Engineer: The target is 8-oxo-dGTP diphosphatase from an unclassified Moorella, possibly just one domain of it, and the binder is a 112-residue nanobody.

Target sequence: MSTSDTQNPKPPTLVTAGVIFNEGKVLIAQRKKGDRLAGKWEFPGGKVEPKEKPKDCLIRELKEELGIEVEVIDIFHAFTYQYPWGKMQFIAYLARLTPASREPEAIECEDYRWVPIKDLPEYDFVPADWEIVGELLKLIAIH

Starting nanobody: EVQLVESGGGLVQAGGSLRLSCVASGITLKDNALAWYRQPPGNERDWVATIIEGVANYADSVKGRFTVSRDNAKNTLYLQMNSLEPEDTATYYCWDFTERIWGQGTLVTVSS

Co-folded model of the target and the binder:
Amino acid sequence: MSTSDTQNPKPPTLVTAGVIFNEGKVLIAQRKKGDRLAGKWEFPGGKVEPKEKPKDCLIRELKEELGIEVEVIDIFHAFTYQYPWGKMQFIAYLARLTPASREPEAIECEDYRWVPIKDLPEYDFVPADWEIVGELLKLIAIH
Amino acid sequence: EVQLVESGGGLVQAGGSLRLSCVASGITLKDNALAWYRQPPGNERDWVATIIEGVANYADSVKGRFTVSRDNAKNTLYLQMNSLEPEDTATYYCWDFTERIWGQGTLVTVSS
């Protein structure tokens, strides 16, 4: 394989994900029919757009996808994942619904669920998001 | 003009330390998601560390040895590299996810 592209490396893509807790459960969303990996589950979020701050991206994506308003609390986990078409940089934020937020609605996803951490492994997650599931499971493994 | 300029690279023996700097001009680094990447000779550019709002995350291969930090007053991102190993040999690049720009890189060579 030629390495001539090392002079013009692909820009890394930053993808946000929201780890949103409500009453001990975390929000997950199901990818729509017609999308790549349709039917698989993910922590909702999306690709950061040019000149967009990562926190603003997450807030925008959650409103677009689920109709909710969130407050970003802190970074939960950051990692890279290797897809066949390139490496992605992920940032999973800890977030919560604002008091003004409506309940989630499946606007740009097939379904959504509030799921206890212990039950997350029962869902068929997109490959990258297993990193987030793994980190969440560590929170309950002490007990 | 918007620029990121890395410096601090050089030749160091295994077990040694180096501190890399990435100075920004034409932009403010405060509140941006910033990262260090490295490109070993003949290989792809690999993630090393990310810092966002004072919180740092590291690739497993550098955890405990490398520390990323930011000095907003100097508009500078740092990478402190300790206990260097020959496999750390690479050109190190800083990256700003908000502005989507790279620096030109600084070469680190770790000899055994």
């Amino acid at each position: 394989m030629s390495t001539s592209d090392t002079q013009n490396p692909k820009p890394p893509t930053l993808v946000t994900a929201g780890v949103i807790f409500n009453e001990g459960k975390v929000l997950i969303a199901q990818r729509k029919k017609g999308d790549r990996l349709a039917g698989k589950w993910e922590f909702p979020g999306g690709k950061v757009e040019p000149k967009e701050k990562p926190k603003d991206c997450l807030i925008r994506e959650l409103k677009e996808e689920l109709g909710i308003e969130v407050e970003v609390i802190d970074i939960f986990h950051a990692f890279t994942y290797q897809y066949p078409w390139g490496k992605m940089q992920f940032i999973a934020y800890l977030a919560r619904l604002t008091p003004a937020s409506r309940e989630p609605e499946a606007i740009e996803c097939e379904d959504y669920r509030w799921v206890p951490i212990k039950d997350l492994p029962e869902y068929d997650f997109v490959p990258a998001d297993w990193e987030i599931v793994g980190e969440l499971l560590k929170l309950i493994a002490i007990h | 003009e918007v620029q990121l300029v890395e410096s601090g690279g050089g030749l160091v023996q295994a077990g040694g330390s180096l501190r890399l700097s990435c100075v920004a001009s034409g932009i403010t680094l405060k509140d941006n998601a910033l990262a260090w990447y490295r490109q070993p000779p003949g290989n792809e550019r690999d993630w090393v560390a990310t810092i966002i709002e004072g919180v740092a995350n590291y690739a497993d291969s550098v955890k405990g040895r490398f520390t990323v930090s930011r000095d907003n007053a100097k508009n500078t991102l740092y990478l402190q590299m300790n206990s260097l190993e020959p496999e750390d040999t690479a050109t190190y690049y800083c990256w700003d996810f908000t502005e989507r720009i790279w620096g030109q890189g600084t070469l680190v060579t770790v000899s055994s």

What does the site look like?

Analyst: The target offers a strand surface including Leu14, Ile75, Ala78, Thr80, Gln89 and Ile91. Bordering it are Pro11 and Pro12, and a lysine-rich stretch from Val48 to Lys55 that runs from loop into helix. Numbering is sequential along each chain, with no antibody scheme. Every structure and outcome here comes from computational prediction, not from measurement.

Engineer: The first round changes the nanobody at E53K and N57D in CDR2, and T98S in CDR3. What happens?

Analyst: It ranks far worse, so the start remains the baseline. Originally, binder Glu53 forms a salt bridge with target Lys55, Asn57 rests on target Ala78, and Thr98 pairs backbones with target Lys51. The variant has no reliable pose. Putting lysine opposite lysine is a plausible cause, but this round cannot separate the three changes.

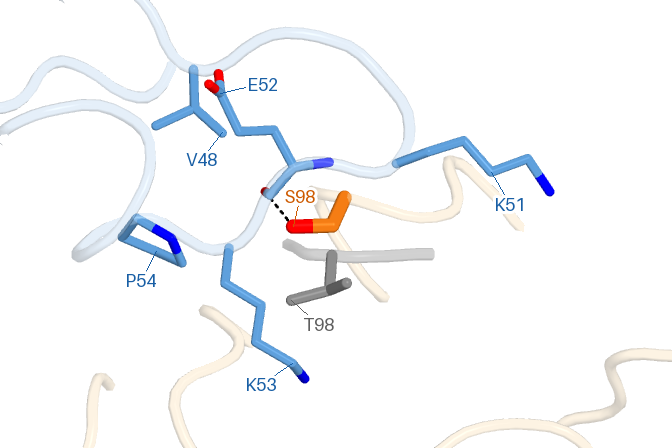
T98S near target Val48 and Lys51 to Pro54, with the old side chain gray, the new one orange and target residues blue. Each close-up shows one of several predicted models, with close polar atoms joined by dashes; the description keeps to bonds found in a majority of the models.

Engineer: What about T98K alone?

Analyst: Predicted affinity falls sharply, and the change is dropped. Threonine sits against target Lys51 and hydrogen-bonds to it through the backbone, whereas with lysine no dependable complex emerges. A long, positive side chain probably suits this lysine-rich loop poorly.

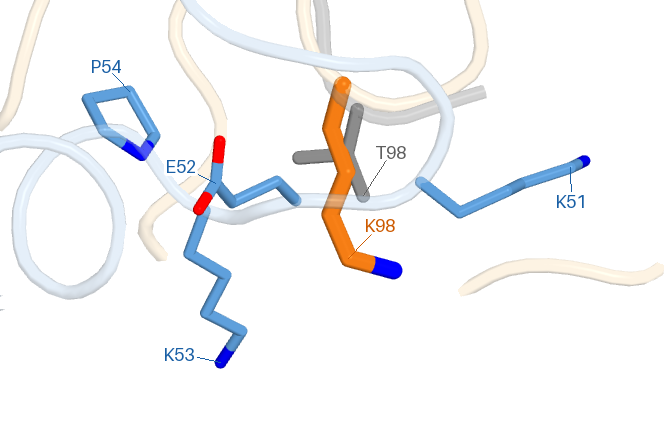
T98K with target Lys51, Glu52, Lys53 and Pro54.

Engineer: And N57D by itself?

Analyst: That ranks better and becomes the baseline. Both side chains lie against target Ala78, so the contacts don't explain the gain. It does suggest that the first round's trouble comes from one or both of the other changes.

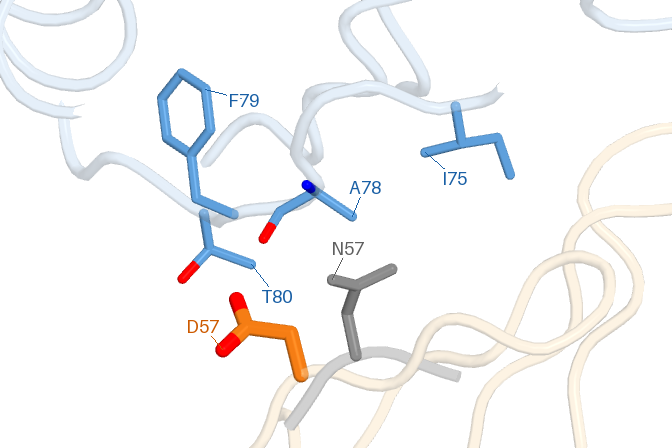
N57D with target Ile75, Ala78, Phe79 and Thr80.

Engineer: With Asp57 in place, how does E53D fare?

Analyst: Predicted affinity falls, so Glu53 stays. Glutamate bridges to target Lys55 while leaning on Ile75. Aspartate keeps the salt bridge but leaves Ile75, and the pose shifts. Among other rearrangements, binder Phe97 loses target Pro12, and binder Tyr37 replaces Thr50 in bonding to target Gln89. The extra carbon of glutamate seems to supply reach that charge alone cannot.

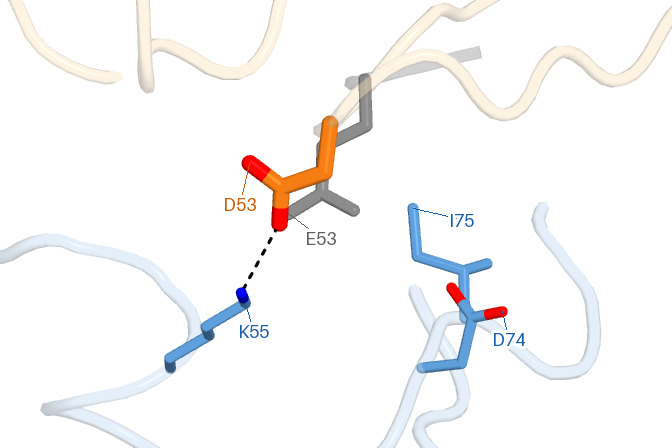
E53D with target Lys55, Asp74 and Ile75.

Engineer: Over in CDR1, what does D31G do?

Analyst: The design ranks better, and Gly31 is carried forward. Aspartate only grazes target Pro54, and glycine only grazes Lys53 and Pro54. With no substantial contact gained, the benefit may come from removing bulk or allowing a backbone shape that glycine adopts easily.

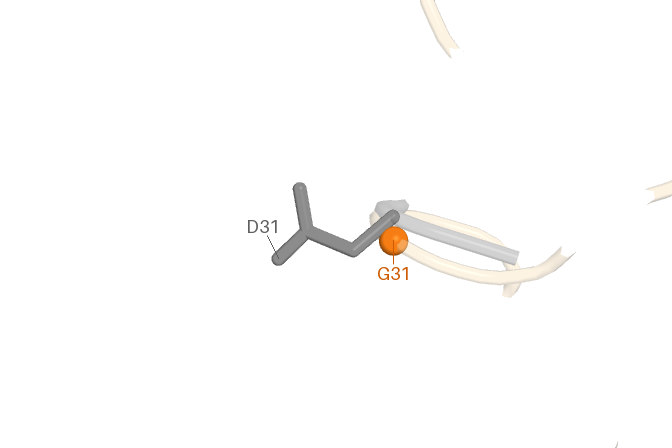
D31G, with no target residue near enough to be drawn.

Engineer: Next is T98V, back in CDR3.

Analyst: This one ranks worse and is set aside. In the current baseline, Thr98 contacts target Lys51 and Glu52, pairs backbones with Lys51, and also hydrogen-bonds to the backbone of Glu52. Valine keeps all but that last bond. Since it has nearly threonine's shape with a methyl in place of the hydroxyl, the missing hydroxyl is the likely cost.

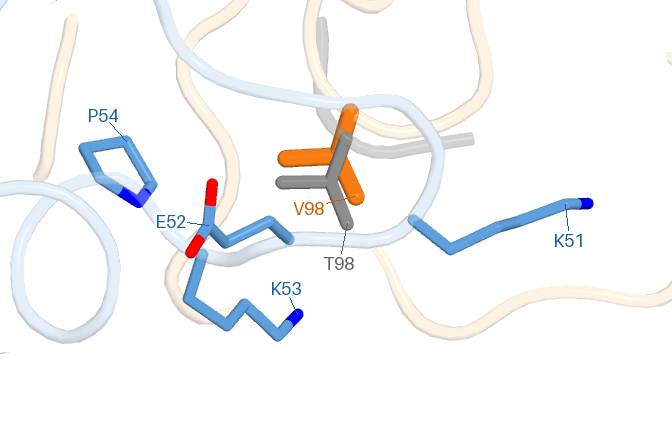
T98V with target Lys51, Glu52, Lys53 and Pro54.

Engineer: How about T28S in CDR1, together with I52V and G54D in CDR2?

Analyst: Predicted affinity rises, and all three join the baseline. Binder Thr28 brushes target Lys53, while serine has no lasting contact. Val52 retains isoleucine's hydrophobic contacts with target Ile75 and Ile91 but gives up Pro54. Neither glycine nor aspartate at binder position 54 engages the target steadily. Elsewhere, binder Tyr37 gains a hydrogen bond to target Gln89 as Phe97 leaves that residue. No single change can take the credit.

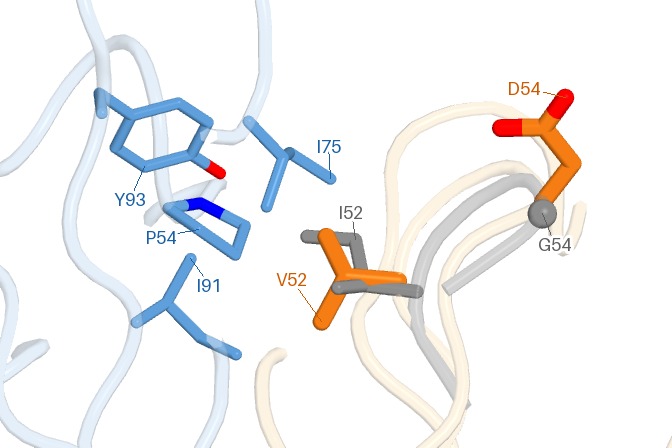
I52V and G54D with target Pro54, Ile75, Ile91 and Tyr93.

Engineer: What comes of G31A?

Analyst: A large fall in predicted affinity, so glycine stays. Alanine skims target Lys53 and Pro54 just as glycine does. The differences appear around target Gln89, which loses its Tyr37 hydrogen bond and Trp47 contact and meets binder Thr50 and Phe97 instead. One methyl may disturb CDR1 enough to alter how the nanobody sits.

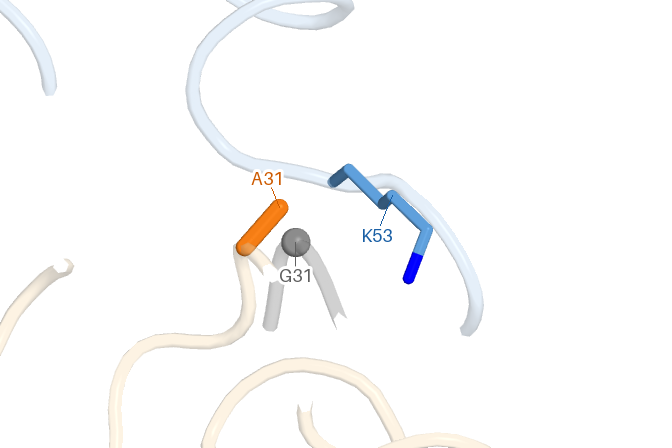
G31A with target Lys53.

Engineer: And G31K at the same position?

Analyst: It ranks far worse than the Gly31 baseline and is not kept. Lysine loses even glycine's faint contacts. Binder Lys30 no longer makes its backbone hydrogen bond to target Lys53, and binder Glu53 leaves target Ile75, although Trp47 gains a bond to Gln89. Charge repulsion could contribute, but neutral alanine also fares badly, which points to space or backbone shape.

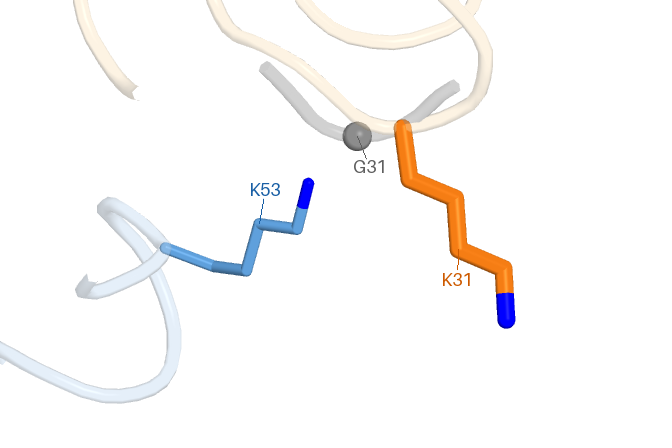
G31K with target Lys53.

Engineer: What is the result of V52W in CDR2?

Analyst: Predicted affinity falls, and the baseline keeps valine. Val52 nestles against target Ile75 and Ile91. Tryptophan spreads across Ala78, Phe79, Gln89 and Ile91 but leaves Ile75, while target Gln89 loses its Tyr37 bond and Trp47 contact. The big ring apparently displaces useful interactions, so covering more surface does not pay here.

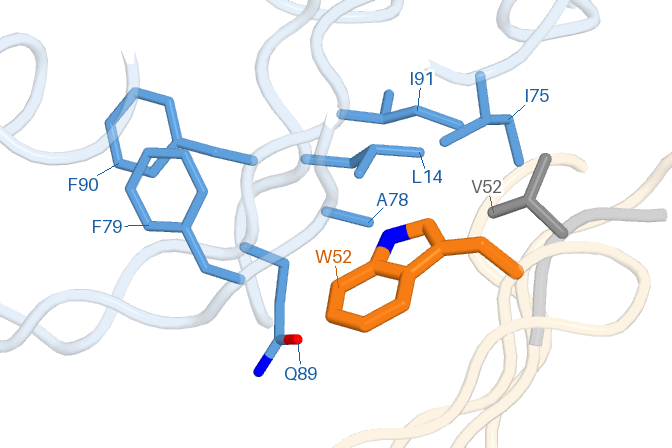
V52W with target Leu14, Ile75, Ala78, Phe79, Gln89, Phe90 and Ile91.

Engineer: Where does F97V in CDR3 land?

Analyst: It ranks far worse, so Phe97 remains. The phenyl ring lies across target Pro12, Thr13 and Leu14, and with valine the prediction finds no convincing placement for the nanobody. Valine is hydrophobic too, but is probably too short to cover that patch.

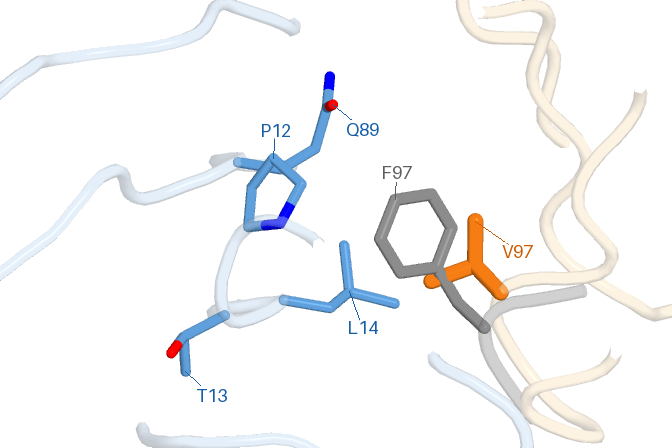
F97V with target Pro12, Thr13, Leu14 and Gln89.

Engineer: What about N32H in CDR1?

Analyst: Predicted affinity rises, making this the new baseline. Asparagine hydrogen-bonds to target Lys53, whereas histidine packs against it. Binder Lys30 also loses its backbone bond to that lysine, while Trp47 gains a hydrogen bond to target Gln89. A flat ring along the lysine's carbon chain, the new Gln89 bond, or both may outweigh the losses.

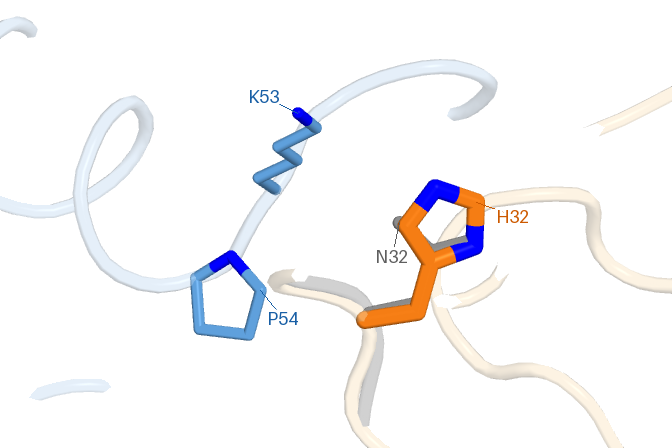
N32H with target Lys53 and Pro54.

Engineer: And next door, A33V?

Analyst: The variant ranks far worse and is discarded. Alanine makes only glancing contact with target Leu14 and Pro54, yet valine leaves no trustworthy pose. Light contact need not mean spare room: the branched side chain may crowd the target or the binder's own loops.

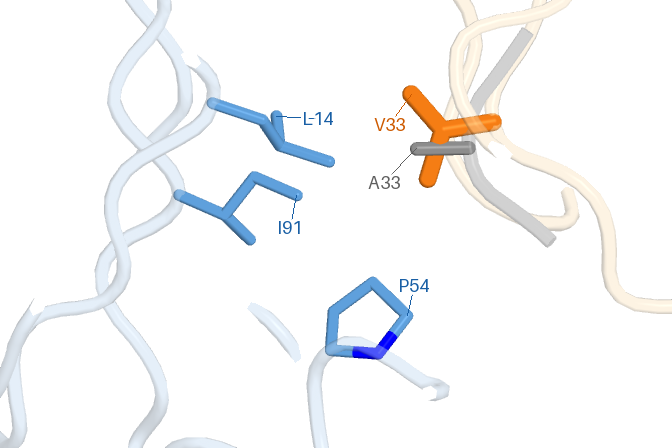
A33V with target Leu14, Pro54 and Ile91.

Engineer: How does E99Y in CDR3 do?

Analyst: Predicted affinity falls steeply, so glutamate is retained. Glu99 lies along target Lys51 and forms a salt bridge with it, while the tyrosine variant has no well-defined complex. Losing the complementary charge is the likely reason, though added bulk may matter too.

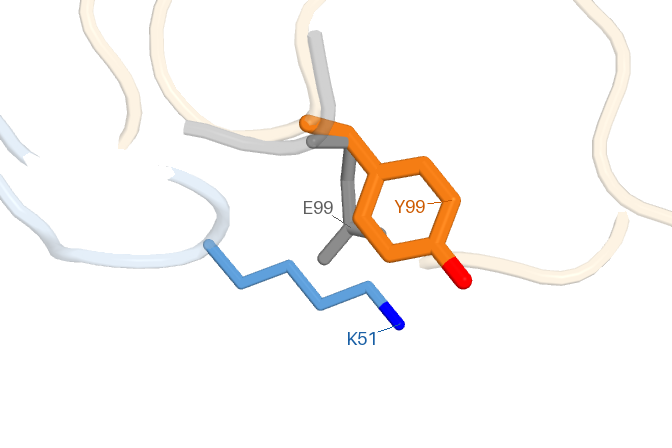
E99Y with target Lys51.

Engineer: What happens with G31V?

Analyst: It ranks far worse, leaving the baseline as it is. Glycine just reaches target Lys53 and Pro54, and valine yields no credible pose to compare. Glycine outranks aspartate, alanine, lysine and valine here, consistent with a position best left without a side chain.

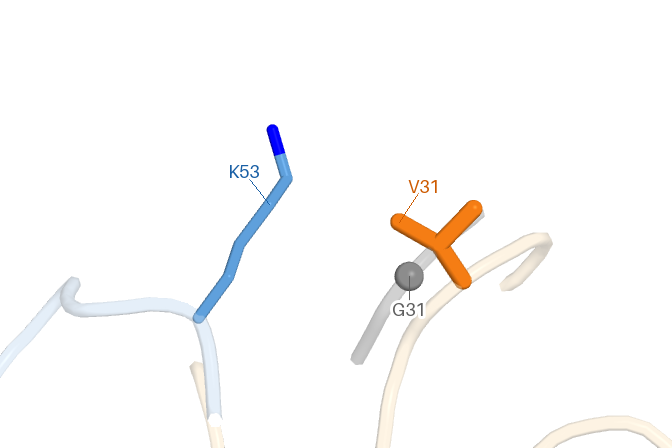
G31V with target Lys53.

Engineer: Which design is best overall?

Analyst: The one carrying T28S, D31G, N32H, I52V, G54D and N57D. It ranks far better than the start, and its interface is predicted with confidence.

Its sequence is: EVQLVESGGGLVQAGGSLRLSCVASGISLKGHALAWYRQPPGNERDWVATIVEDVADYADSVKGRFTVSRDNAKNTLYLQMNSLEPEDTATYYCWDFTERIWGQGTLVTVSS

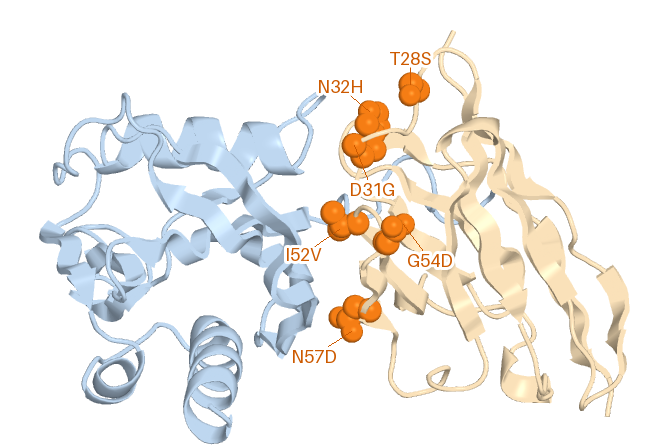
The whole final complex, with the target pale blue, the binder pale orange and side chains that differ from the start as orange spheres.

Engineer: So what does this target want from a binder?

Analyst: In CDR3, the predictions favor an aromatic Phe97 over target Pro12 to Leu14, Thr98 hydrogen-bonding to the backbone of target Lys51 and Glu52, and an acidic Glu99 paired with Lys51. Binder Tyr37, Trp95 and Trp102 also gather around target Pro12, while Tyr37, Trp47 and Thr50 bond to target Gln89, though none of these binder positions is varied.

In CDR2, they favor a modest aliphatic residue at 52 against target Ile75 and Ile91, and a full-length glutamate at 53 reaching target Lys55, despite the nearby target Asp74. Asp57 rests on target Ala78 and, in the final model, bonds to the backbone of Thr80. In CDR1, the preference is for Gly31, a small Ala33, and His32 against target Lys53.

They disfavor any of the tested side chains at binder position 31, extra bulk at 33 or 52, shortening 53 or 97, removing the hydroxyl at 98 or the charge at 99, and adding lysine beside the target's lysine-rich stretch.